# A nanobody against a BrnT family toxin

The site on this bacterial BrnT family toxin poses a mixed chemical problem. Across its helices, strands and loops, hydrophobic side chains lie beside histidines and acidic groups. A binder must cover the greasy parts without stranding polar groups away from water.

Target sequence: MRVTRNEAKNTANQKKHGVSFEDAQELLLSDGLHLVIFDEEHSLDEDRFISIGPIRRGLVLVVWTERDAERVRIISARWATPTERHIFHAHIGSQK

Starting nanobody: EVQLVESGGGLVQAGGSLRLSCVASGIISDSHPLAWYRQPPGNERDWVATIWYDLTVYADSVKGRFTVSRDNAKNTLYLQMNSLEPEDTATYYCWDDKRDIWGQGTLVTVSS

Backbone model:
């Protein structure tokens, strides 16, 4: 899997959310426990996905699309909200 | 202004079932975490279940007995409650995380 990203958008995302696309890539390329959700409502022209999970700096939520079979594009990234963290932890606990 | 209205509460014998509904006056979507809470008489409001996209999570005390679901076409959140126990007696509230709004509640009483 290759991750493509726009550096101008990366800079804007860091200003807006305090999360870099490097942080997002850390999650997307990890083999660790994280959730991947298909965002059907926003998947009109291309499939849009949401990933939530831990990186070294915290729990991050990444919005991304599939460009083709081997490439994904990061749209945005941010820290998970308290509710989203609760859902993540509860979901991981239920899989045990 | 979006409002949430719960219904379906009532008196039920232990071991029975009820289905609660929460109708939103505005559009709900998969991206909106929606939850059920309950407040037993004389106690604080406790989390029961949450639905977000197709993910559902439950408090340990209700896991396996309660099922949360939604119908976005009807702007409605549901809670199916099975194998009810007297300890499930409470006022049940729905909650919309994105808007931070609550319904007015529906009372469930489980008698032995």
């Amino acid at each position: 899997m290759r991750v493509t990203r726009n550096e101008a958008k990366n800079t804007a995302n860091q200003k807006k959310h305090g999360v870099s696309f490097e942080d997002a890539q850390e999650l997307l390329l990890s083999d660790g426990l994280h959730l991947v959700i298909f965002d059907e409502e926003h998947s009109l022209d291309e499939d849009r996905f949401i990933s939530i999970g831990p990186i070294r700096r915290g729990l991050v939520l990444v919005v991304w699309t599939e460009r083709d079979a081997e490439r994904v594009r990061i749209i945005s990234a941010r820290w998970a909200t308290p509710t989203e963290r609760h859902i993540f932890h509860a979901h991981i606990g239920s899989q045990k | 202004e979006v409002q949430l209205v719960e219904s379906g509460g009532g008196l039920v014998q232990a071991g029975g079932s009820l289905r609660l509904s929460c109708v939103a006056s505005g559009i709900i979507s998969d991206s909106h975490p929606l939850a059920w809470y309950r407040q037993p008489p004389g106690n604080e409001r406790d989390w029961v279940a949450t639905i977000w996209y197709d993910l559902t999570v439950y408090a340990d005390s209700v896991k396996g007995r309660f099922t949360v679901s939604r119908d976005n076409a009807k702007n409605t959140l549901y809670l199916q409650m099975n194998s009810l126990e007297p300890e499930d007696t409470a006022t049940y509230y729905c909650w919309d995380d994105k808007r931070d709004i609550w319904g007015q509640g529906t009372l469930v009483t489980v008698s032995s």

Residues are numbered sequentially along each chain, not by an antibody scheme. All structures and binding effects here, however plausible, are predictions rather than measurements. Each variant is compared with the parent sequence, meaning the best design so far, and every substitution is in the binder.

## Ser31Asn + Trp52Lys

In CDR2, Trp52 lies against target Ile37, Leu61, Glu84 and Ile87, while Ser31 in CDR1 only grazes target Glu41. Can lysine and asparagine take their places?

Result: The variant is predicted to bind far worse, and no reliable binding arrangement emerges. Lysine could in principle pair with Glu84, but it probably covers the hydrophobic neighbours poorly.

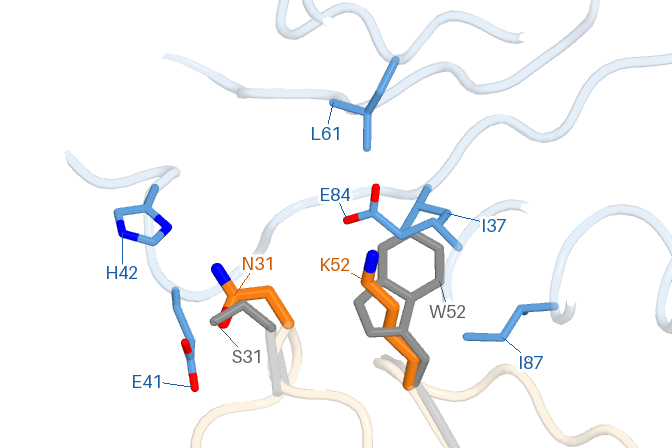
Trp52Lys + Ser31Asn, laid onto the parent's pose near target Ile37, Glu41, Glu84 and Ile87, with old side chains gray, new ones orange and target residues blue. In every panel, a dashed line is a polar contact in that particular model; only those that persist from model to model count as bonds in the text.

## Trp52Val + Val57Ile

What if position 52 stays hydrophobic but shrinks, while Val57, the CDR2 residue touching target Ala90 and His91, grows by one carbon?

Result: This pair ranks far lower, with no dependable placement on the toxin. Valine likely cannot span the surface that tryptophan covers, though Ile57 may contribute.

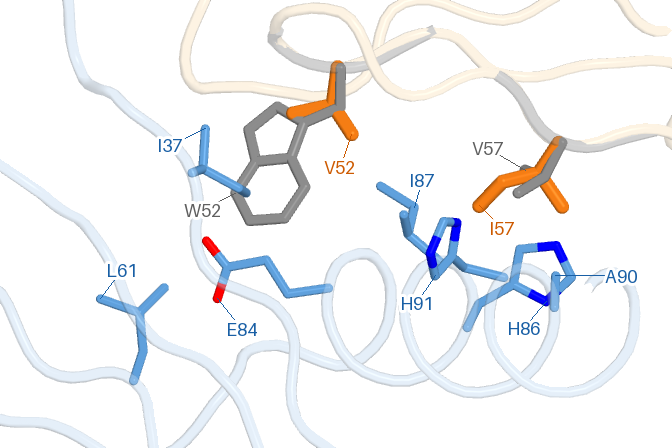
Trp52Val + Val57Ile, laid onto the parent's pose near target Ile37, Leu61, Ile87, Ala90 and His91.

## Trp52Ala + Leu55Ser

Leu55 in CDR2 rests on target Leu35, Ile87 and His91, sharing Ile87 with Trp52. How does the loop fare with both side chains trimmed?

Result: By the model, it is much less likely to bind, and its position is uncertain. Both substitutions remove nonpolar surface, presumably leaving the target's hydrophobic patch uncovered.

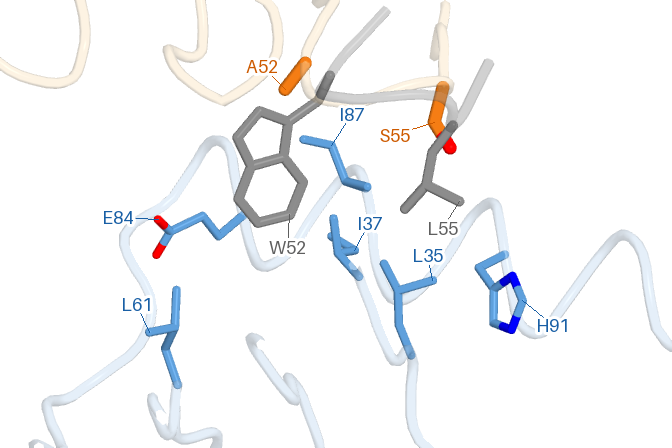
Trp52Ala + Leu55Ser, with target Leu35, Ile37, Leu61 and Ile87.

## Ser29Phe + Leu55Phe

Ser29 in CDR1 brushes target Glu41, and Leu55 sits among Leu35, Ile87 and His91 of the target. Do aromatic rings suit these places?

Result: Together they are predicted to be very harmful, and the complex is left unresolved. A rigid ring may be too bulky at 55, although Phe29 could also disturb its own loop.

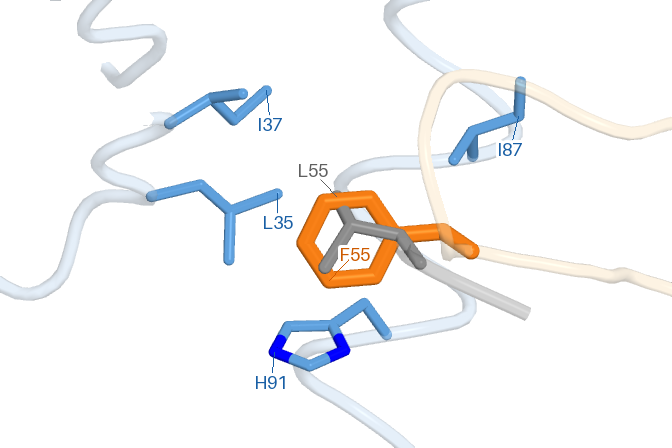
Leu55Phe, with target Leu35, Ile37, Ile87 and His91.

## Leu55Glu + Val57Ile

Leu55 and Val57 both touch target His91. What happens when the first turns acidic and the second lengthens?

Result: The variant ranks far lower and finds no convincing fit. A carboxylate beside target Leu35 and Ile87 would probably lose water without adequate compensation. Ile57 again has no separate test.

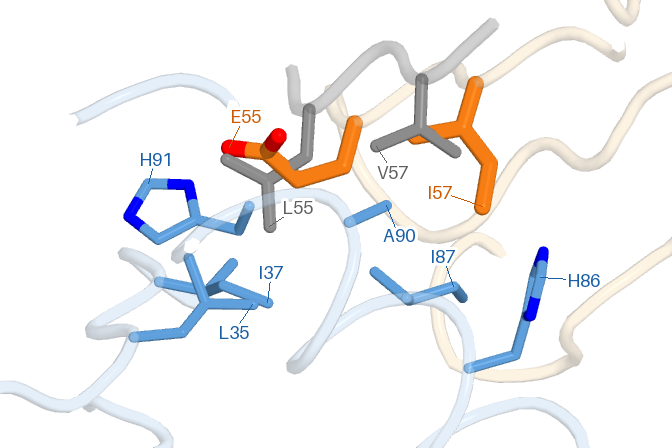
Leu55Glu + Val57Ile, with target Leu35, Ile87, Ala90 and His91.

## Pro33Leu + Tyr53Asn

Pro33 in CDR1 meets helical Thr83 and Ile87 of the target, while Tyr53 in CDR2 covers its Ile37, Asp39 and Ile50. Can one grow as the other becomes a small amide?

Result: Binding is predicted to be worse, with no trustworthy contacts to inspect. Losing the ring over the isoleucines is a plausible cause, but leucine may also fit poorly.

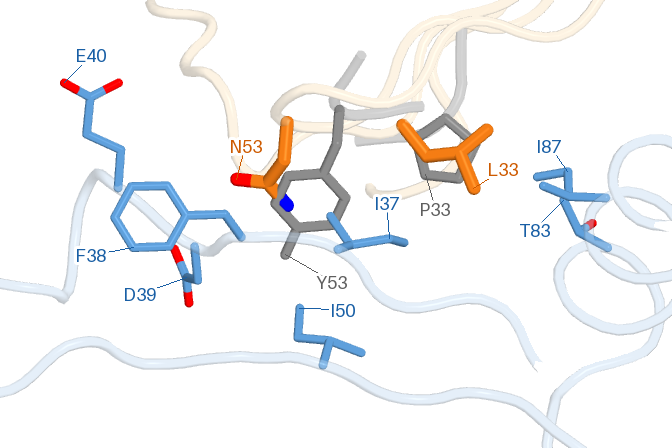
Pro33Leu + Tyr53Asn, with target Ile37, Asp39, Ile50, Thr83 and Ile87.

## Asp30Asn + Leu55Val

Asp30 in CDR1 makes a backbone hydrogen bond to target Glu41, which brings like charges close. Leu55 still contacts target Leu35, Ile87 and His91. What follows from neutralizing one and shortening the other?

Result: The variant is predicted to bind far better and becomes the parent sequence. Asn30 keeps the hydrogen bond without the repulsion. Val55 retains Leu35 and His91 but trades Ile87 for target Ile37. Charge relief and a snugger fit may both help, and their shares cannot be separated.

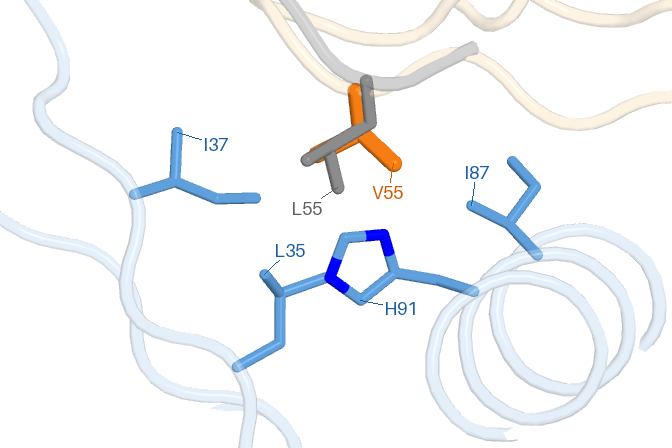
Leu55Val, with target Leu35, Ile37, Ile87 and His91.

## Pro33Thr + Tyr53Phe

In this parent, Pro33 touches target Thr83 and Ile87, and Tyr53 lies on target Ile37 and Ile50. Does it matter if the first gains a hydroxyl and the second loses one?

Result: The model finds this variant much less likely to bind. Thr33 keeps Thr83 but loses Ile87, while Phe53 holds both its isoleucines and adds target Asp39. Poorer coverage of Ile87 may matter, though the contacts hardly explain so large a drop.

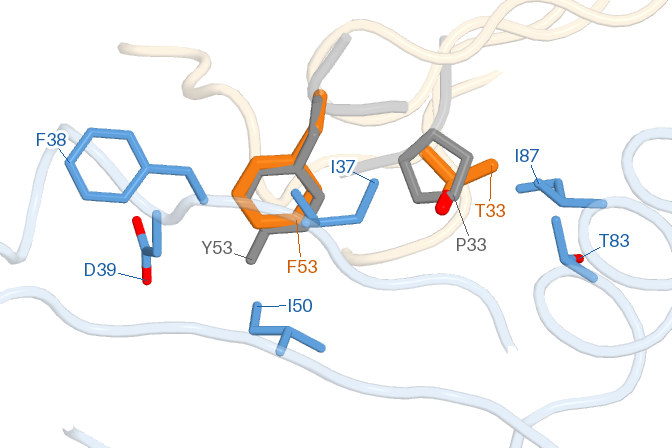
Pro33Thr + Tyr53Phe, with target Ile37, Asp39, Ile50, Thr83 and Ile87.

## Ser29Pro + Asn30Leu

Ser29 skims target Glu41, and Asn30 makes the backbone hydrogen bond to it. How do two nonpolar residues behave here?

Result: The pair is predicted to be harmless, ranking about level, so the parent stays. Pro29 has no persistent contact, and Leu30 touches Glu41 without the hydrogen bond. Elsewhere, binder Lys98 gains a salt bridge to target Glu84 but approaches the like-charged target Arg78. These gains and losses may cancel.

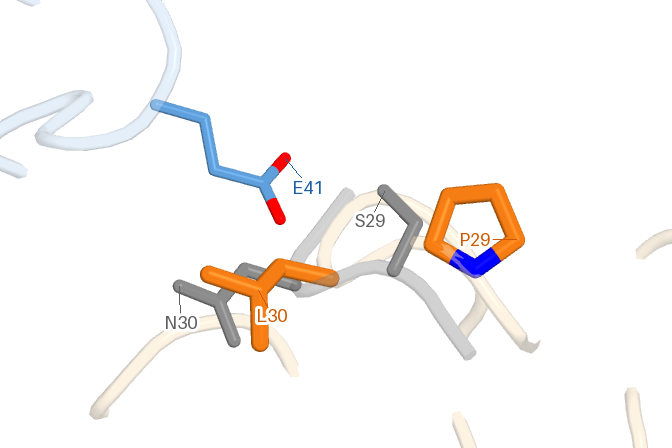
Ser29Pro + Asn30Leu, with target Glu41.

## Tyr53Val + Asp97Ser

Tyr53 covers target Ile37 and Ile50, while Asp97 in CDR3 hydrogen-bonds to target Thr83. Will smaller side chains serve?

Result: The variant ranks far lower, and the model cannot place it with assurance. Valine offers less surface than the ring, and serine may be too short to reach Thr83.

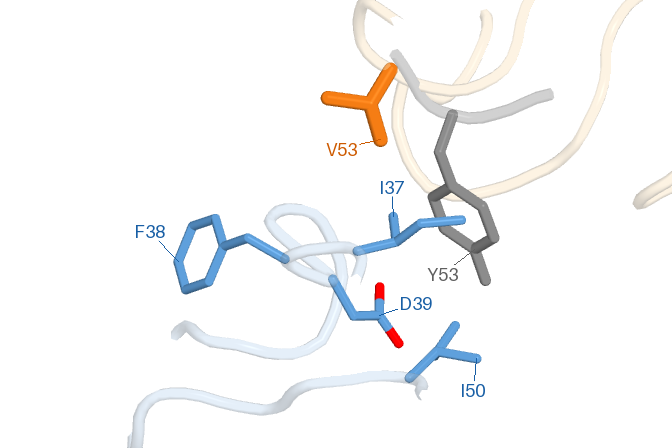
Tyr53Val, with target Ile37, Phe38, Asp39 and Ile50.

## Ser29Thr + Pro33Ile

Ser29 remains at the fringe of target Glu41, and Pro33 sits on target Thr83 and Ile87. What do β-branched residues do at both positions?

Result: They are predicted to be helpful, and this variant becomes the parent sequence. Thr29 stays peripheral, Ile33 keeps both of proline's partners, and binder Trp95 now reaches Thr83. Asn30 loses its backbone hydrogen bond, and Val55 loses target His91. Better packing around Thr83 may outweigh those losses, though neither substitution is tested alone.

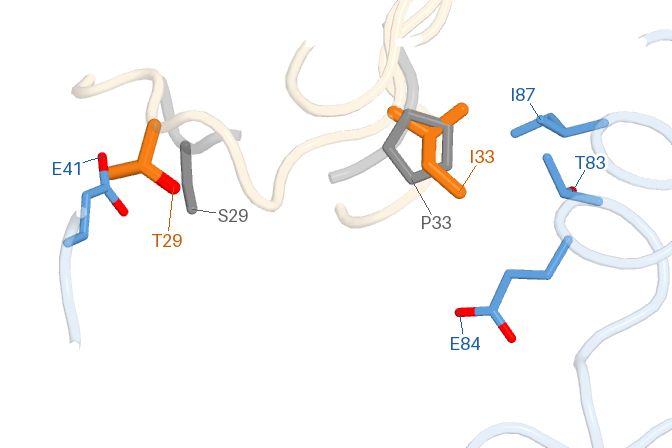
Ser29Thr + Pro33Ile, with target Glu41, Thr83, Glu84 and Ile87.

## Trp95Leu + Asp97Glu

Both CDR3 residues meet target Thr83, Trp95 through its bulk and Asp97 with a hydrogen bond. Can a smaller hydrophobe and a longer acid do the same?

Result: This variant is predicted to bind worse. Glu97 preserves the hydrogen bond, but Leu95 has no lasting contact with the target, which suggests that tryptophan's reach matters.

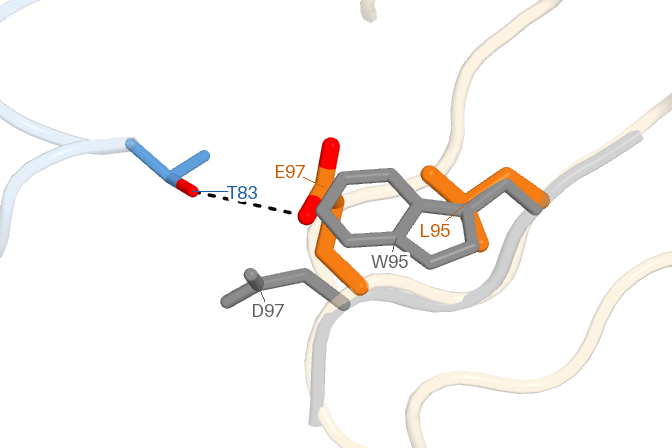
Trp95Leu + Asp97Glu, with target Thr83.

## Trp52Arg + Asp97Tyr

Trp52 now spans target Ile37, Ile52, Leu61, Glu84 and Ile87, and Asp97 still bonds to target Thr83. Are other large side chains interchangeable with them?

Result: Binding becomes much less likely, by the model, and no credible complex forms. Arginine, like lysine, probably suits this largely hydrophobic patch poorly despite Glu84, and tyrosine may disrupt the bond to Thr83.

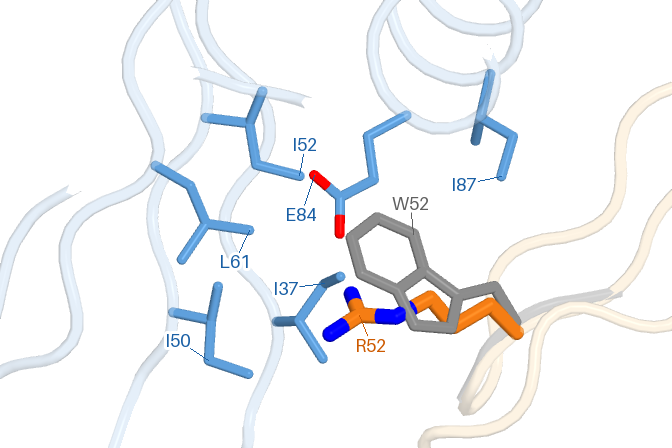
Trp52Arg, laid onto the parent's pose near target Ile37, Ile52, Leu61, Glu84 and Ile87.

## Ile33Phe + Trp95Val

Ile33 touches target Thr83 and Ile87, and Trp95 shares Thr83. Can the aromatic bulk move from position 95 to position 33?

Result: The exchange is predicted to be very harmful, with no settled orientation. Phenylalanine may crowd the target helix, while valine likely falls short of it.

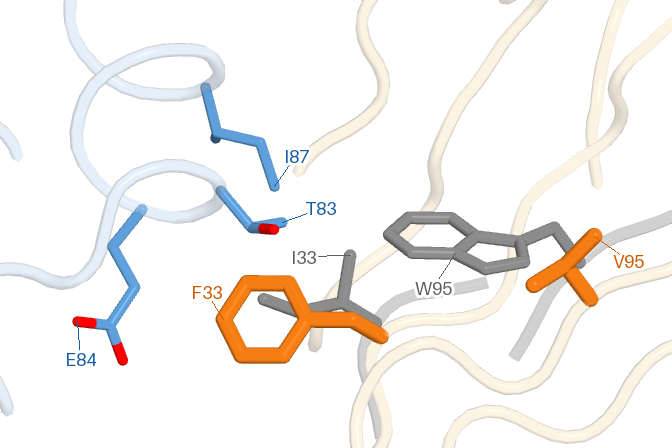
Ile33Phe + Trp95Val, with target Thr83, Glu84 and Ile87.

## Tyr53Gly + Val55Ser

Tyr53 currently lies over target Ile37, Asp39 and Ile50, and Val55 over target Leu35 and Ile37. What if glycine and serine stand there?

Result: The variant ranks far lower and cannot be positioned reliably. Both substitutions presumably uncover the target's hydrophobic strands, and glycine may also loosen CDR2.

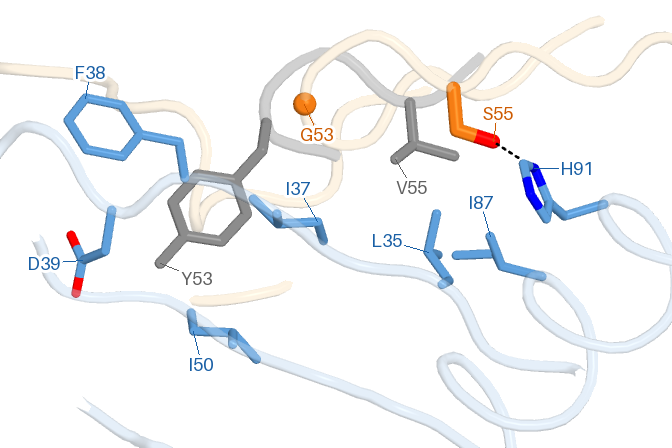
Tyr53Gly + Val55Ser, with target Leu35, Ile37, Asp39 and Ile50.

## Thr50Trp + Val57Asp

In CDR2, Thr50 touches target Ile87, while Val57 meets target Ala90 and His91. Does this helix accept a large ring and a negative charge?

Result: Predicted binding is far worse, and the geometry is again uncertain. Tryptophan may overfill the space beside Ile87, and aspartate may be costly to bury against Ala90.

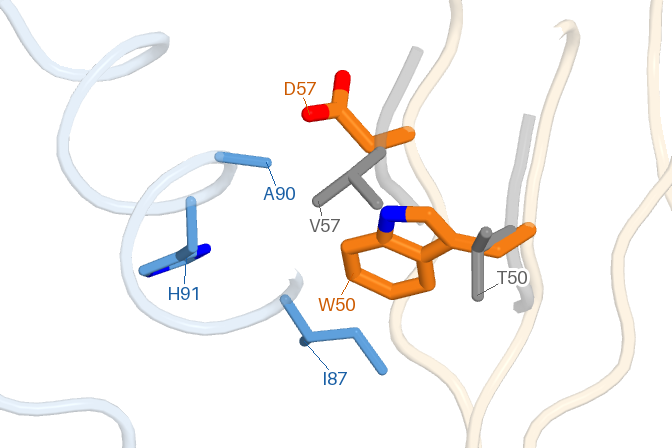
Thr50Trp + Val57Asp, with target Ile87, Ala90 and His91.

## What the target asks of a binder

The best design carries Ser29Thr + Asp30Asn + Pro33Ile + Leu55Val. It is predicted to bind far better than the starting nanobody, with moderate confidence in the modelled interface.

Final sequence: EVQLVESGGGLVQAGGSLRLSCVASGIITNSHILAWYRQPPGNERDWVATIWYDVTVYADSVKGRFTVSRDNAKNTLYLQMNSLEPEDTATYYCWDDKRDIWGQGTLVTVSS

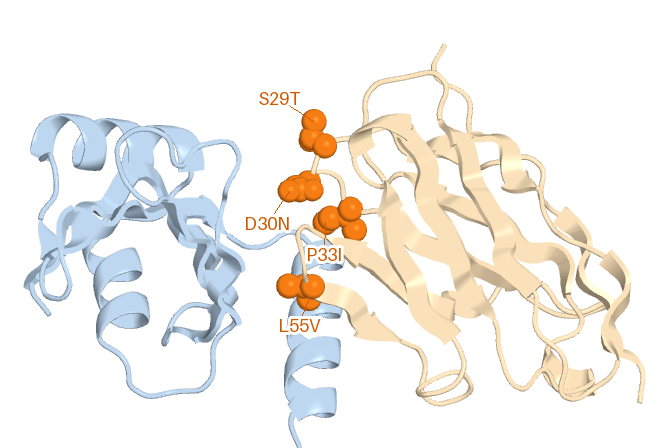
The final complex, with the target pale blue, the binder pale orange and side chains that differ from the start as orange spheres.

Because every variant pairs two substitutions, preferences at single positions remain inferences. The predictions favor a hydrophobic CDR2 core, with Trp52 over target Ile37, Ile52, Leu61 and Ile87, Tyr53 over Ile37 and Ile50, and compact Val55 against Leu35 and Ile37.

Along the target helix, they favor the binder's Ile33 and small Thr50 at Ile87, Val57 at Ala90 and His91, and Trp95 with a hydrogen-bonding Asp97 at Thr83. Framework Trp47 touches target His86 but is untested. Beside target Glu41, an uncharged residue at binder position 30 appears preferable.

The predictions argue against shrinking the binder's aromatics at 52, 53 and 95, placing charge at 52, 55 or 57, putting serine at 55, and forcing large rings into 33, 50 or 55.